# Antibody Fv variants against NusB

The target is NusB from Mycoplasmatota, a bacterial factor that regulates transcription termination. The site used here was mostly helical, with leucines and tyrosines lying beside polar residues and two aspartate-bearing loops.

Target sequence: MKKQANQRSQYQIRYDRLTFIYQALLLDLNLDEIYQAISQLEDLKDQEFLTNWTGLINQVPTIVSTHLKESWSWNRLDYMIKALFNLVITEAKVLKTEKAILISQATKLIQEYGDLNSIKLVSAILNKVI

Starting Fv: VH: QVQLQESGPGLVKPSETLSLTCTVSGFSVTTGNWHWVRQAPGKGLEWLGVIFGLTKTIYNTPFTSRLTISVDTSKNQFSLKLSSVTAADTAVYYCAREELAILDHWGQGTLVTVSS VL: EIVLTQSPDFQSVTPKEKVTITCRASQSVNRVLHWYQQKPDQSPKLLIKHASTLESGIPSRFSGSGSGTDFTLTINSLEAEDAATYYCQQSYQLPLTFGQGTKLEIK

The predicted pose of the binder on its target:
């Protein structure tokens, strides 16, 4: 259960965007479905961010796979972790948010909502690609 | 706070269509994943399907020919229709909201009995 | 479809005892496995998310562990109010699936 305030913190903004990306991946939405869902969002900055993300959907798996060890593949990552890579890599490329901030926020999101065993993997890969 | 409440007829005749509505408050139905889950008396939980916003539905395999999940944005509601019901469809029906793979908000449930 | 098989189906337990419930998945769900408590005539209540993370407001006597195909819910000192049916549920892939449930009763 998330709380809403008069304005969202940066963490809440990232959580909301993560939730959108996660749902799109889990439900295997195509681009038309994603664009329609984006158009229903109330926040115009969220719309702009997620529209930029659609331009990176096919690149993120390649970027991450280049740095996965042999025992891992993109397809074996759970959907929350896939969504997190999409969120963080998009924010790094589009908003130029500093690496330390992004890795810290990614870690916090995993601690609250993800598989804690993924923190080392995610941190190591993000350190190399953003 | 997100609150969900199921409503609809408690009794449905065999071969007819079961129709339920989930009213959502505290969150917009146009964003998020909205699920239906049912539980036959004395039995376990059975996932029926999900709708994402206005565009994508996915149904559990046994229900793909009979189940429709839809959204009414003007009332902030989503709905379930299950056609050609039998006594096996007697259950408590729950609506639920998903956050990041977790069904963390559930309605109270409504019992639907299929009986002639 | 990923089948979740819980054990035991039913257990009659004494207050203050440790209770262990298992959930086995037919294929790996990594750690995307959640536990719910359901009391009679109530909707399910989330206890544990992602195998081991306790939901806010849930007593610390509840804990979870496991990864891949084998998961455990533990109640470390059973209270009378813990009499309920417990379900595991995976969200690793669609369709979402639940275990068949484990009913705990107080002796």
């Amino acid at each position: 259960m998330k709380k809403q305030a008069n304005q969202r913190s940066q963490y809440q903004i990232r959580y909301d965007r993560l939730t959108f990306i996660y749902q799109a991946l889990l439900l295997d939405l195509n681009l038309d479905e994603i664009y329609q869902a984006i158009s229903q969002l109330e926040d115009l900055k969220d719309q702009e961010f997620l529209t930029n993300w659609t331009g990176l959907i096919n690149q993120v798996p390649t970027i991450v796979s280049t740095h996965l060890k042999e025992s891992w593949s993109w397809n074996r990552l759970d959907y929350m972790i896939k969504a997190l890579f999409n969120l963080v890599i998009t924010e790094a490329k589009v908003l130029k948010t500093e690496k330390a901030i992004l890795i810290s926020q990614a870690t916090k999101l995993i601690q609250e909502y993800g598989d804690l065993n993924s923190i080392k993997l995610v941190s190591a890969i993000l350190n190399k690609v953003i | 706070q997100v609150q969900l409440q199921e409503s609809g007829p408690g009794l449905v005749k065999p071969s007819e269509t079961l129709s339920l509505t989930c009213t959502v408050s505290g969150f917009s139905v146009t964003t998020g994943n909205w699920h239906w889950v049912r539980q036959a008396p004395g039995k376990g939980l059975e996932w029926l399907g999900v709708i994402f916003g206005l565009t994508k539905t996915i149904y559990n395999t046994p229900f793909t020919s009979r189940l429709t999940i839809s959204v009414d944005t003007s009332k902030n509601q989503f709905s379930l229709k299950l056609s050609s019901v039998t006594a096996a469809d007697t259950a408590v029906y729950y609506c639920a909201r998903e956050e990041l793979a977790i069904l963390d908000h559930w309605g109270q449930g409504t019992l639907v009995t299929v009986s002639s | 479809e990923i089948v979740l098989t819980q054990s035991p189906d039913f257990q009659s337990v004494t207050p203050k005892e440790k209770v262990t419930i298992t959930c086995r998945a037919s294929q790996s769900v990594n750690r995307v496995l959640h536990w719910y408590q359901q009391k009679p005539d109530q909707s399910p209540k989330l206890l544990i998310k992602h195998a081991s993370t306790l939901e806010s407001g849930i007593p610390s006597r509840f804990s979870g562990s496991g990864s891949g195909t084998d998961f455990t819910l533990t109640i470390n000192s059973l209270e009378a109010e813990d009499a309920a049916t417990y379900y595991c549920q995976q969200s690793y892939q669609l369709p979402l699936t639940f275990g068949q449930g484990t009913k705990l009763e107080i002796k």

All structures, and every shift in binding described here, came from computation rather than experiment. Each candidate carried one replacement and was compared with the current lead, the best design up to that point. Antibody residues are marked heavy or light and numbered sequentially along each chain.

## The Asp115 loop and Tyr22

Light R31N, in CDR-L1, ranked far worse than the starting design. The arginine had formed a salt bridge with target Asp115 and rested against Asn117. With the shorter, neutral asparagine, the complex could not be modelled reliably, so the cause of the loss remained uncertain.

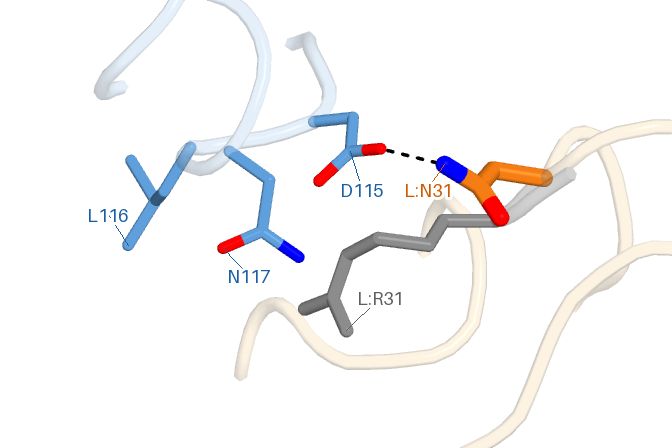
Light R31N near target Asp115, Leu116 and Asn117, with the old side chain gray, the new one orange and target residues blue. Dashes in these pictures mark polar contacts in a single prediction; the text goes by what most predictions agree on, which may be fewer bonds.

Heavy A101G, in CDR-H3, gave a large predicted gain and became the current lead. Alanine had pressed against target Tyr22 while its backbone hydrogen-bonded to the same residue. Glycine kept only the bond. The methyl group may have crowded the ring, or a more flexible backbone may have settled better around it.

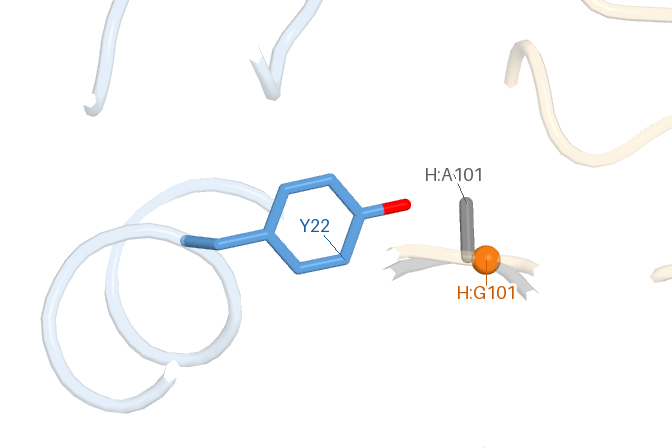
Heavy A101G beside target Tyr22.

Light R31E scored about level with the current lead and was not kept. Glutamate gave up the salt bridge and placed a negative charge near target Asp115. Elsewhere, light Tyr92 gained a hydrogen bond to the backbone of target Arg76, while heavy Asn33 lost one to target Gln23. Since charge reversal was tolerated in this background, the salt bridge alone seems unlikely to explain the asparagine result.

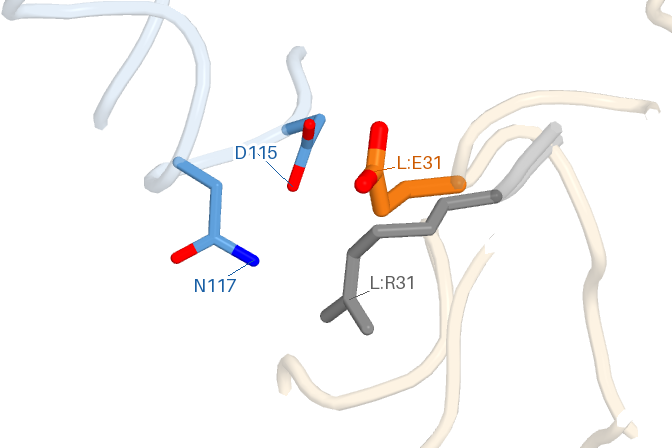
Light R31E with target Asp115 and Asn117.

## The helical face from Tyr15 to Leu27

In CDR-L3, light L94E was predicted to impair binding severely. Leucine had lain against target Leu26, whereas glutamate hardly reached it. Trading a hydrophobic contact for a carboxylate beside a nonpolar surface probably accounted for the loss.

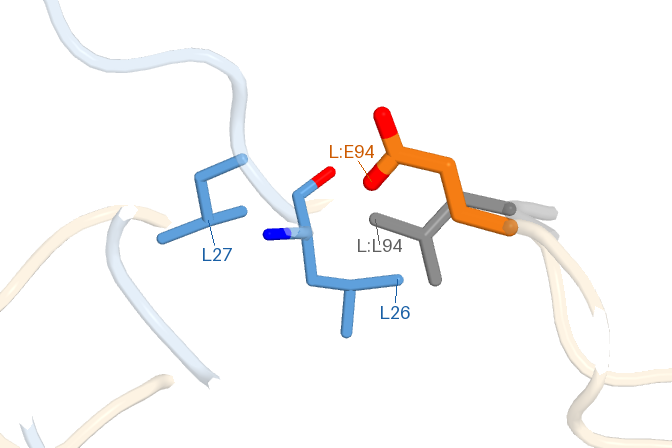
Light L94E near target Leu26 and Leu27.

Heavy L100S scored far below the current lead. This CDR-H3 leucine had nestled among target Leu18, Tyr22 and Tyr113, and the serine variant yielded no dependable binding geometry. A small polar side chain presumably could not fill that largely hydrophobic pocket.

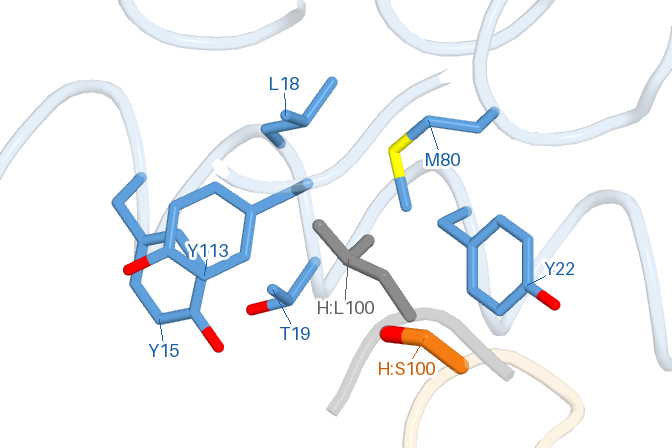
Heavy L100S among target Tyr15, Leu18, Tyr22 and Tyr113.

Heavy I58V, in CDR-H2, ranked better and was carried forward. Both branched side chains touched target Leu27, so the contacts did not explain the gain. Valine, one carbon smaller, may simply have fitted more easily.

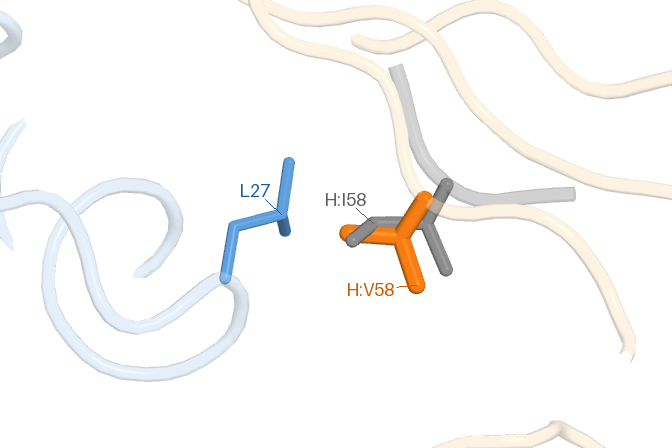
Heavy I58V beside target Leu27.

In CDR-H1, heavy N33Y brought a large predicted loss. Asparagine had sat against target Gln23 and hydrogen-bonded to it. With tyrosine, the antibody's placement became uncertain, possibly because the ring was too bulky for the space beside the helix.

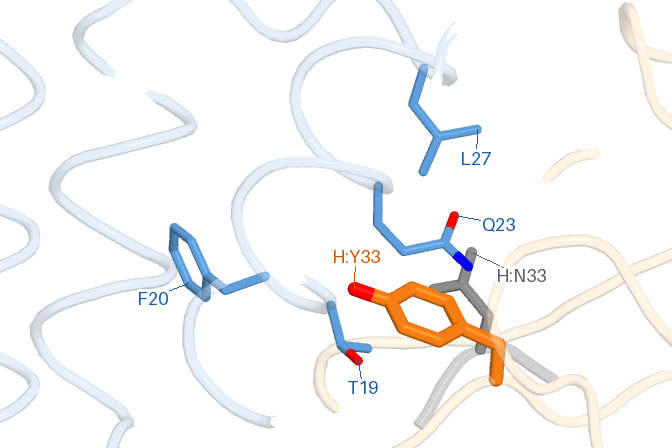
Heavy N33Y near target Thr19, Phe20, Gln23 and Leu27.

## The light-chain side of the interface

Light H50Q, in CDR-L2, left the ranking essentially unchanged, and histidine stayed. Glutamine still touched target Gly114 but lost the contact with Asp115 and a hydrogen bond to the Tyr113 backbone. Those interactions may have mattered little, or a new contact between light Tyr92 and target Asp78 may have compensated.

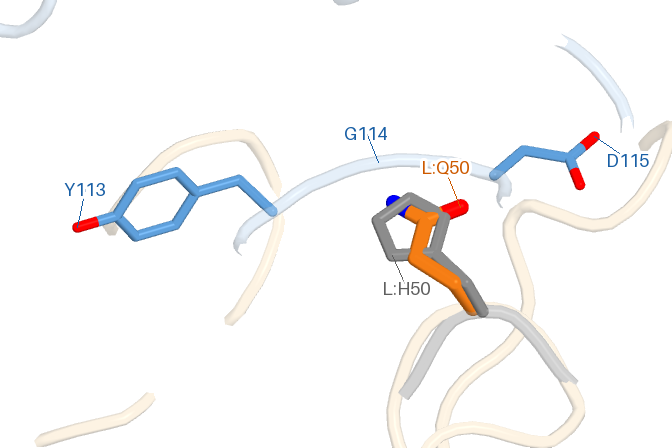
Light H50Q with target Tyr113, Gly114 and Asp115.

The candidate carrying light Q93Y ranked far worse. Neither residue at this CDR-L3 position made a persistent contact with the target, but the antibody shifted, and light Asn30 lost its hydrogen bond to target Asp78. The effect was probably indirect, perhaps through the larger ring altering how the loop sat.

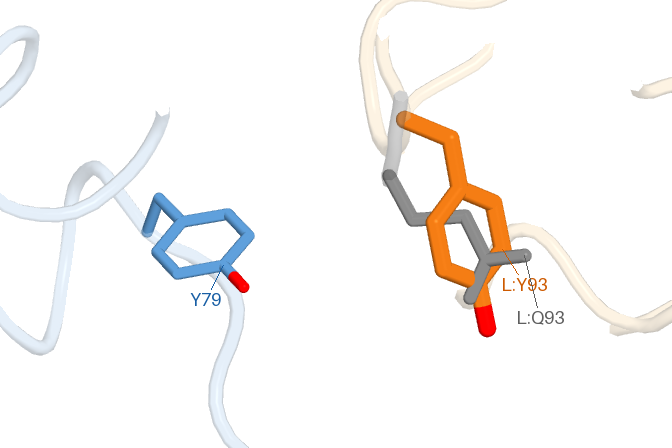
Light Q93Y shown with target Tyr79.

## Around Tyr22 and Gln23

A large predicted loss followed heavy L100Y. Tyrosine retained the leucine's contacts with target Tyr15, Leu18, Thr19, Tyr22 and Tyr113, reached Met80, and added hydrogen bonds to Thr19 and the Tyr15 backbone. These richer contacts did not explain the result, although crowding or the cost of burying a hydroxyl could. Together with serine, it suggested a pocket suited to a medium-sized nonpolar residue.

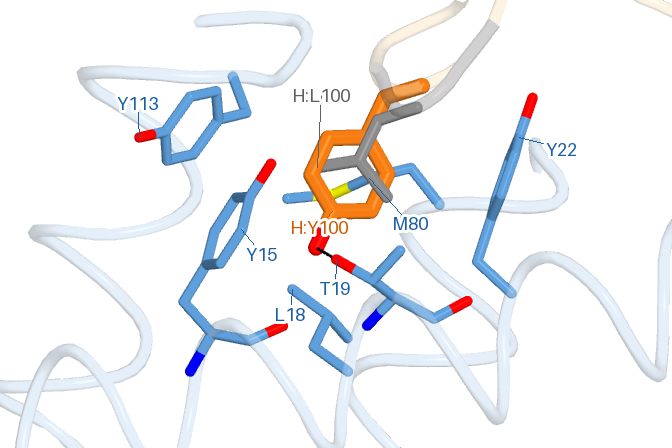
Heavy L100Y among target Tyr15, Thr19, Tyr22, Met80 and Tyr113.

Heavy N33D scored far below the current lead. Aspartate is nearly the same shape as the asparagine that had bonded to target Gln23, yet no trustworthy complex emerged. Its negative charge, or the loss of the amide's hydrogen-bond donor, may have left a polar group unsatisfied at the interface.

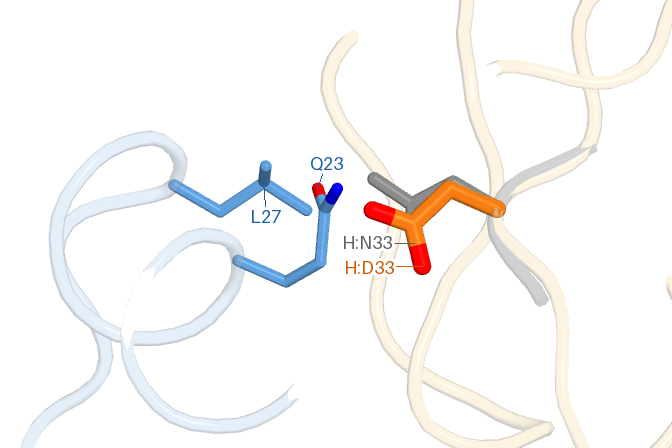
Heavy N33D, laid onto the earlier design's pose, near target Gln23 and Leu27.

Heavy N33L was predicted to improve binding and became the current lead. Leucine gave up the hydrogen bond to target Gln23 but stayed against that residue and also reached Leu27. In CDR-H3, heavy Glu98 gained a hydrogen bond to target Tyr22, and heavy Glu99 met target Tyr113. Across its variants, this position appeared to favor a neutral side chain of moderate size, with hydrophobic contact able to replace the bond.

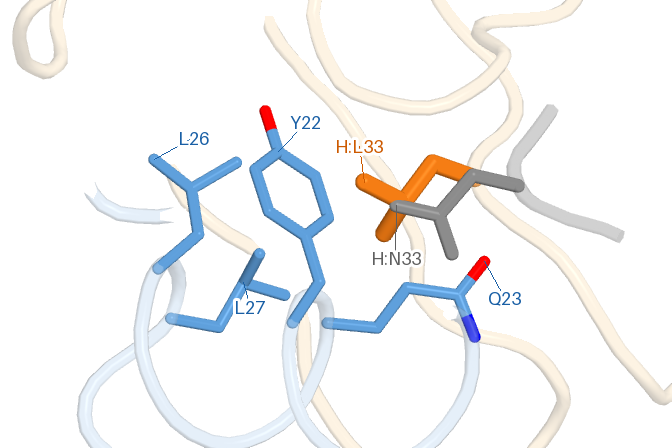
Heavy N33L with target Tyr22, Gln23, Leu26 and Leu27.

## The edges at Gln40 and Gly114

Heavy L54I, in CDR-H2, made no appreciable difference to the ranking and was set aside. Both isomers leaned on target Gln40, suggesting that the branching pattern mattered little there.

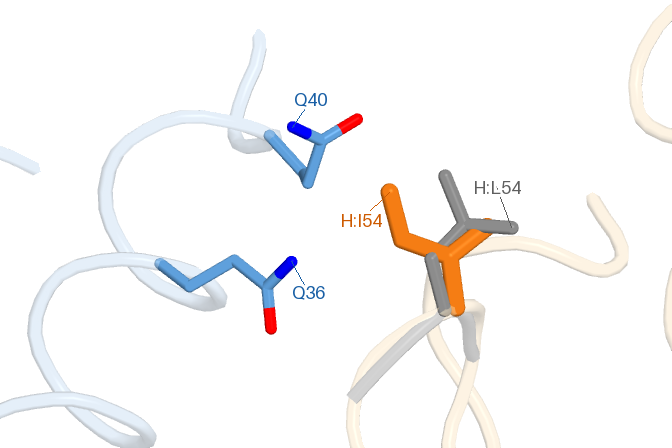
Heavy L54I near target Gln36 and Gln40.

Light H50Y ranked on a par with the current lead, which was retained. Histidine by then touched only target Gly114 and Asp115, and tyrosine extended this to Tyr113. Light Lys49 gained a hydrogen bond to the backbone of target Glu112, while light Asn30 lost one to target Asp78. These changes may have cancelled out.

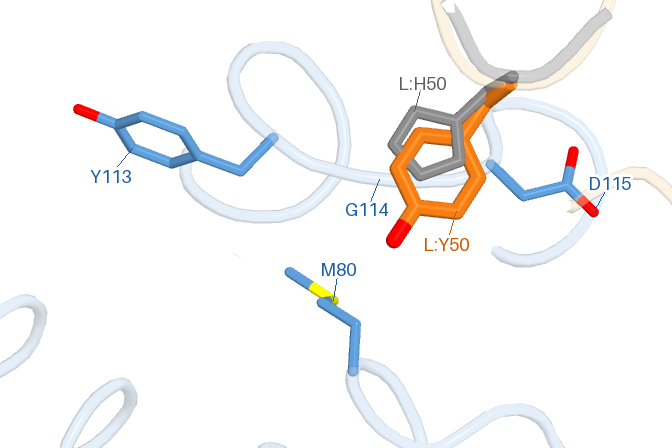
Light H50Y with target Met80, Tyr113, Gly114 and Asp115.

## The whole interface

The best design combined heavy A101G, I58V and N33L with the unchanged light chain. It ranked far better than the start, and its interface was predicted with confidence.

Final Fv: VH: QVQLQESGPGLVKPSETLSLTCTVSGFSVTTGLWHWVRQAPGKGLEWLGVIFGLTKTVYNTPFTSRLTISVDTSKNQFSLKLSSVTAADTAVYYCAREELGILDHWGQGTLVTVSS VL: EIVLTQSPDFQSVTPKEKVTITCRASQSVNRVLHWYQQKPDQSPKLLIKHASTLESGIPSRFSGSGSGTDFTLTINSLEAEDAATYYCQQSYQLPLTFGQGTKLEIK

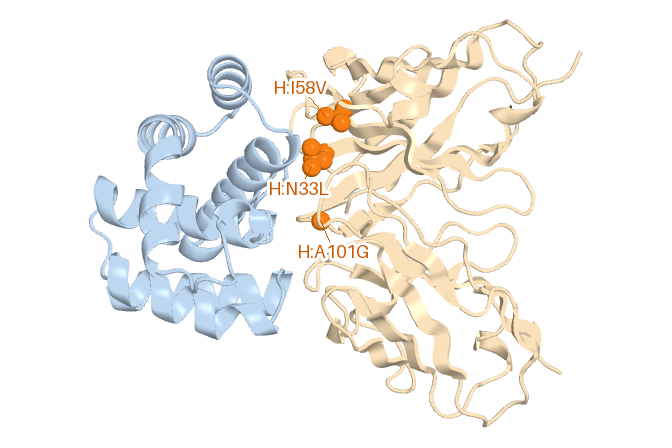
The final complex, with NusB pale blue, the antibody pale orange and side chains that differ from the start as orange spheres.

The predictions favored compact hydrophobic side chains along the target helix from Tyr15 to Leu27. Heavy Leu100 filled the tyrosine-lined pocket, heavy Leu33 and Val58 met target Leu27, and light Leu94 covered target Leu26. Heavy Gly101 offered target Tyr22 a backbone hydrogen bond with no side chain in the way.

Around this core, heavy Phe52 lay across target Gln23, Leu27, Leu29 and Ala37, and heavy Lys56 paired with target Glu33. Light Asn30 and Tyr92 hydrogen-bonded to the backbone of target Arg76. These antibody positions were never varied, so their importance was untested.

The predictions disfavored acidic residues at heavy 33 and light 94, tyrosine at heavy 33, heavy 100 and light 93, serine at heavy 100, and asparagine at light 31, although glutamate was tolerated there. Light 50 and heavy 54 accepted the replacements tried. Overall, predicted binding seemed to depend more on matching side-chain size and polarity to the helical face than on adding contacts.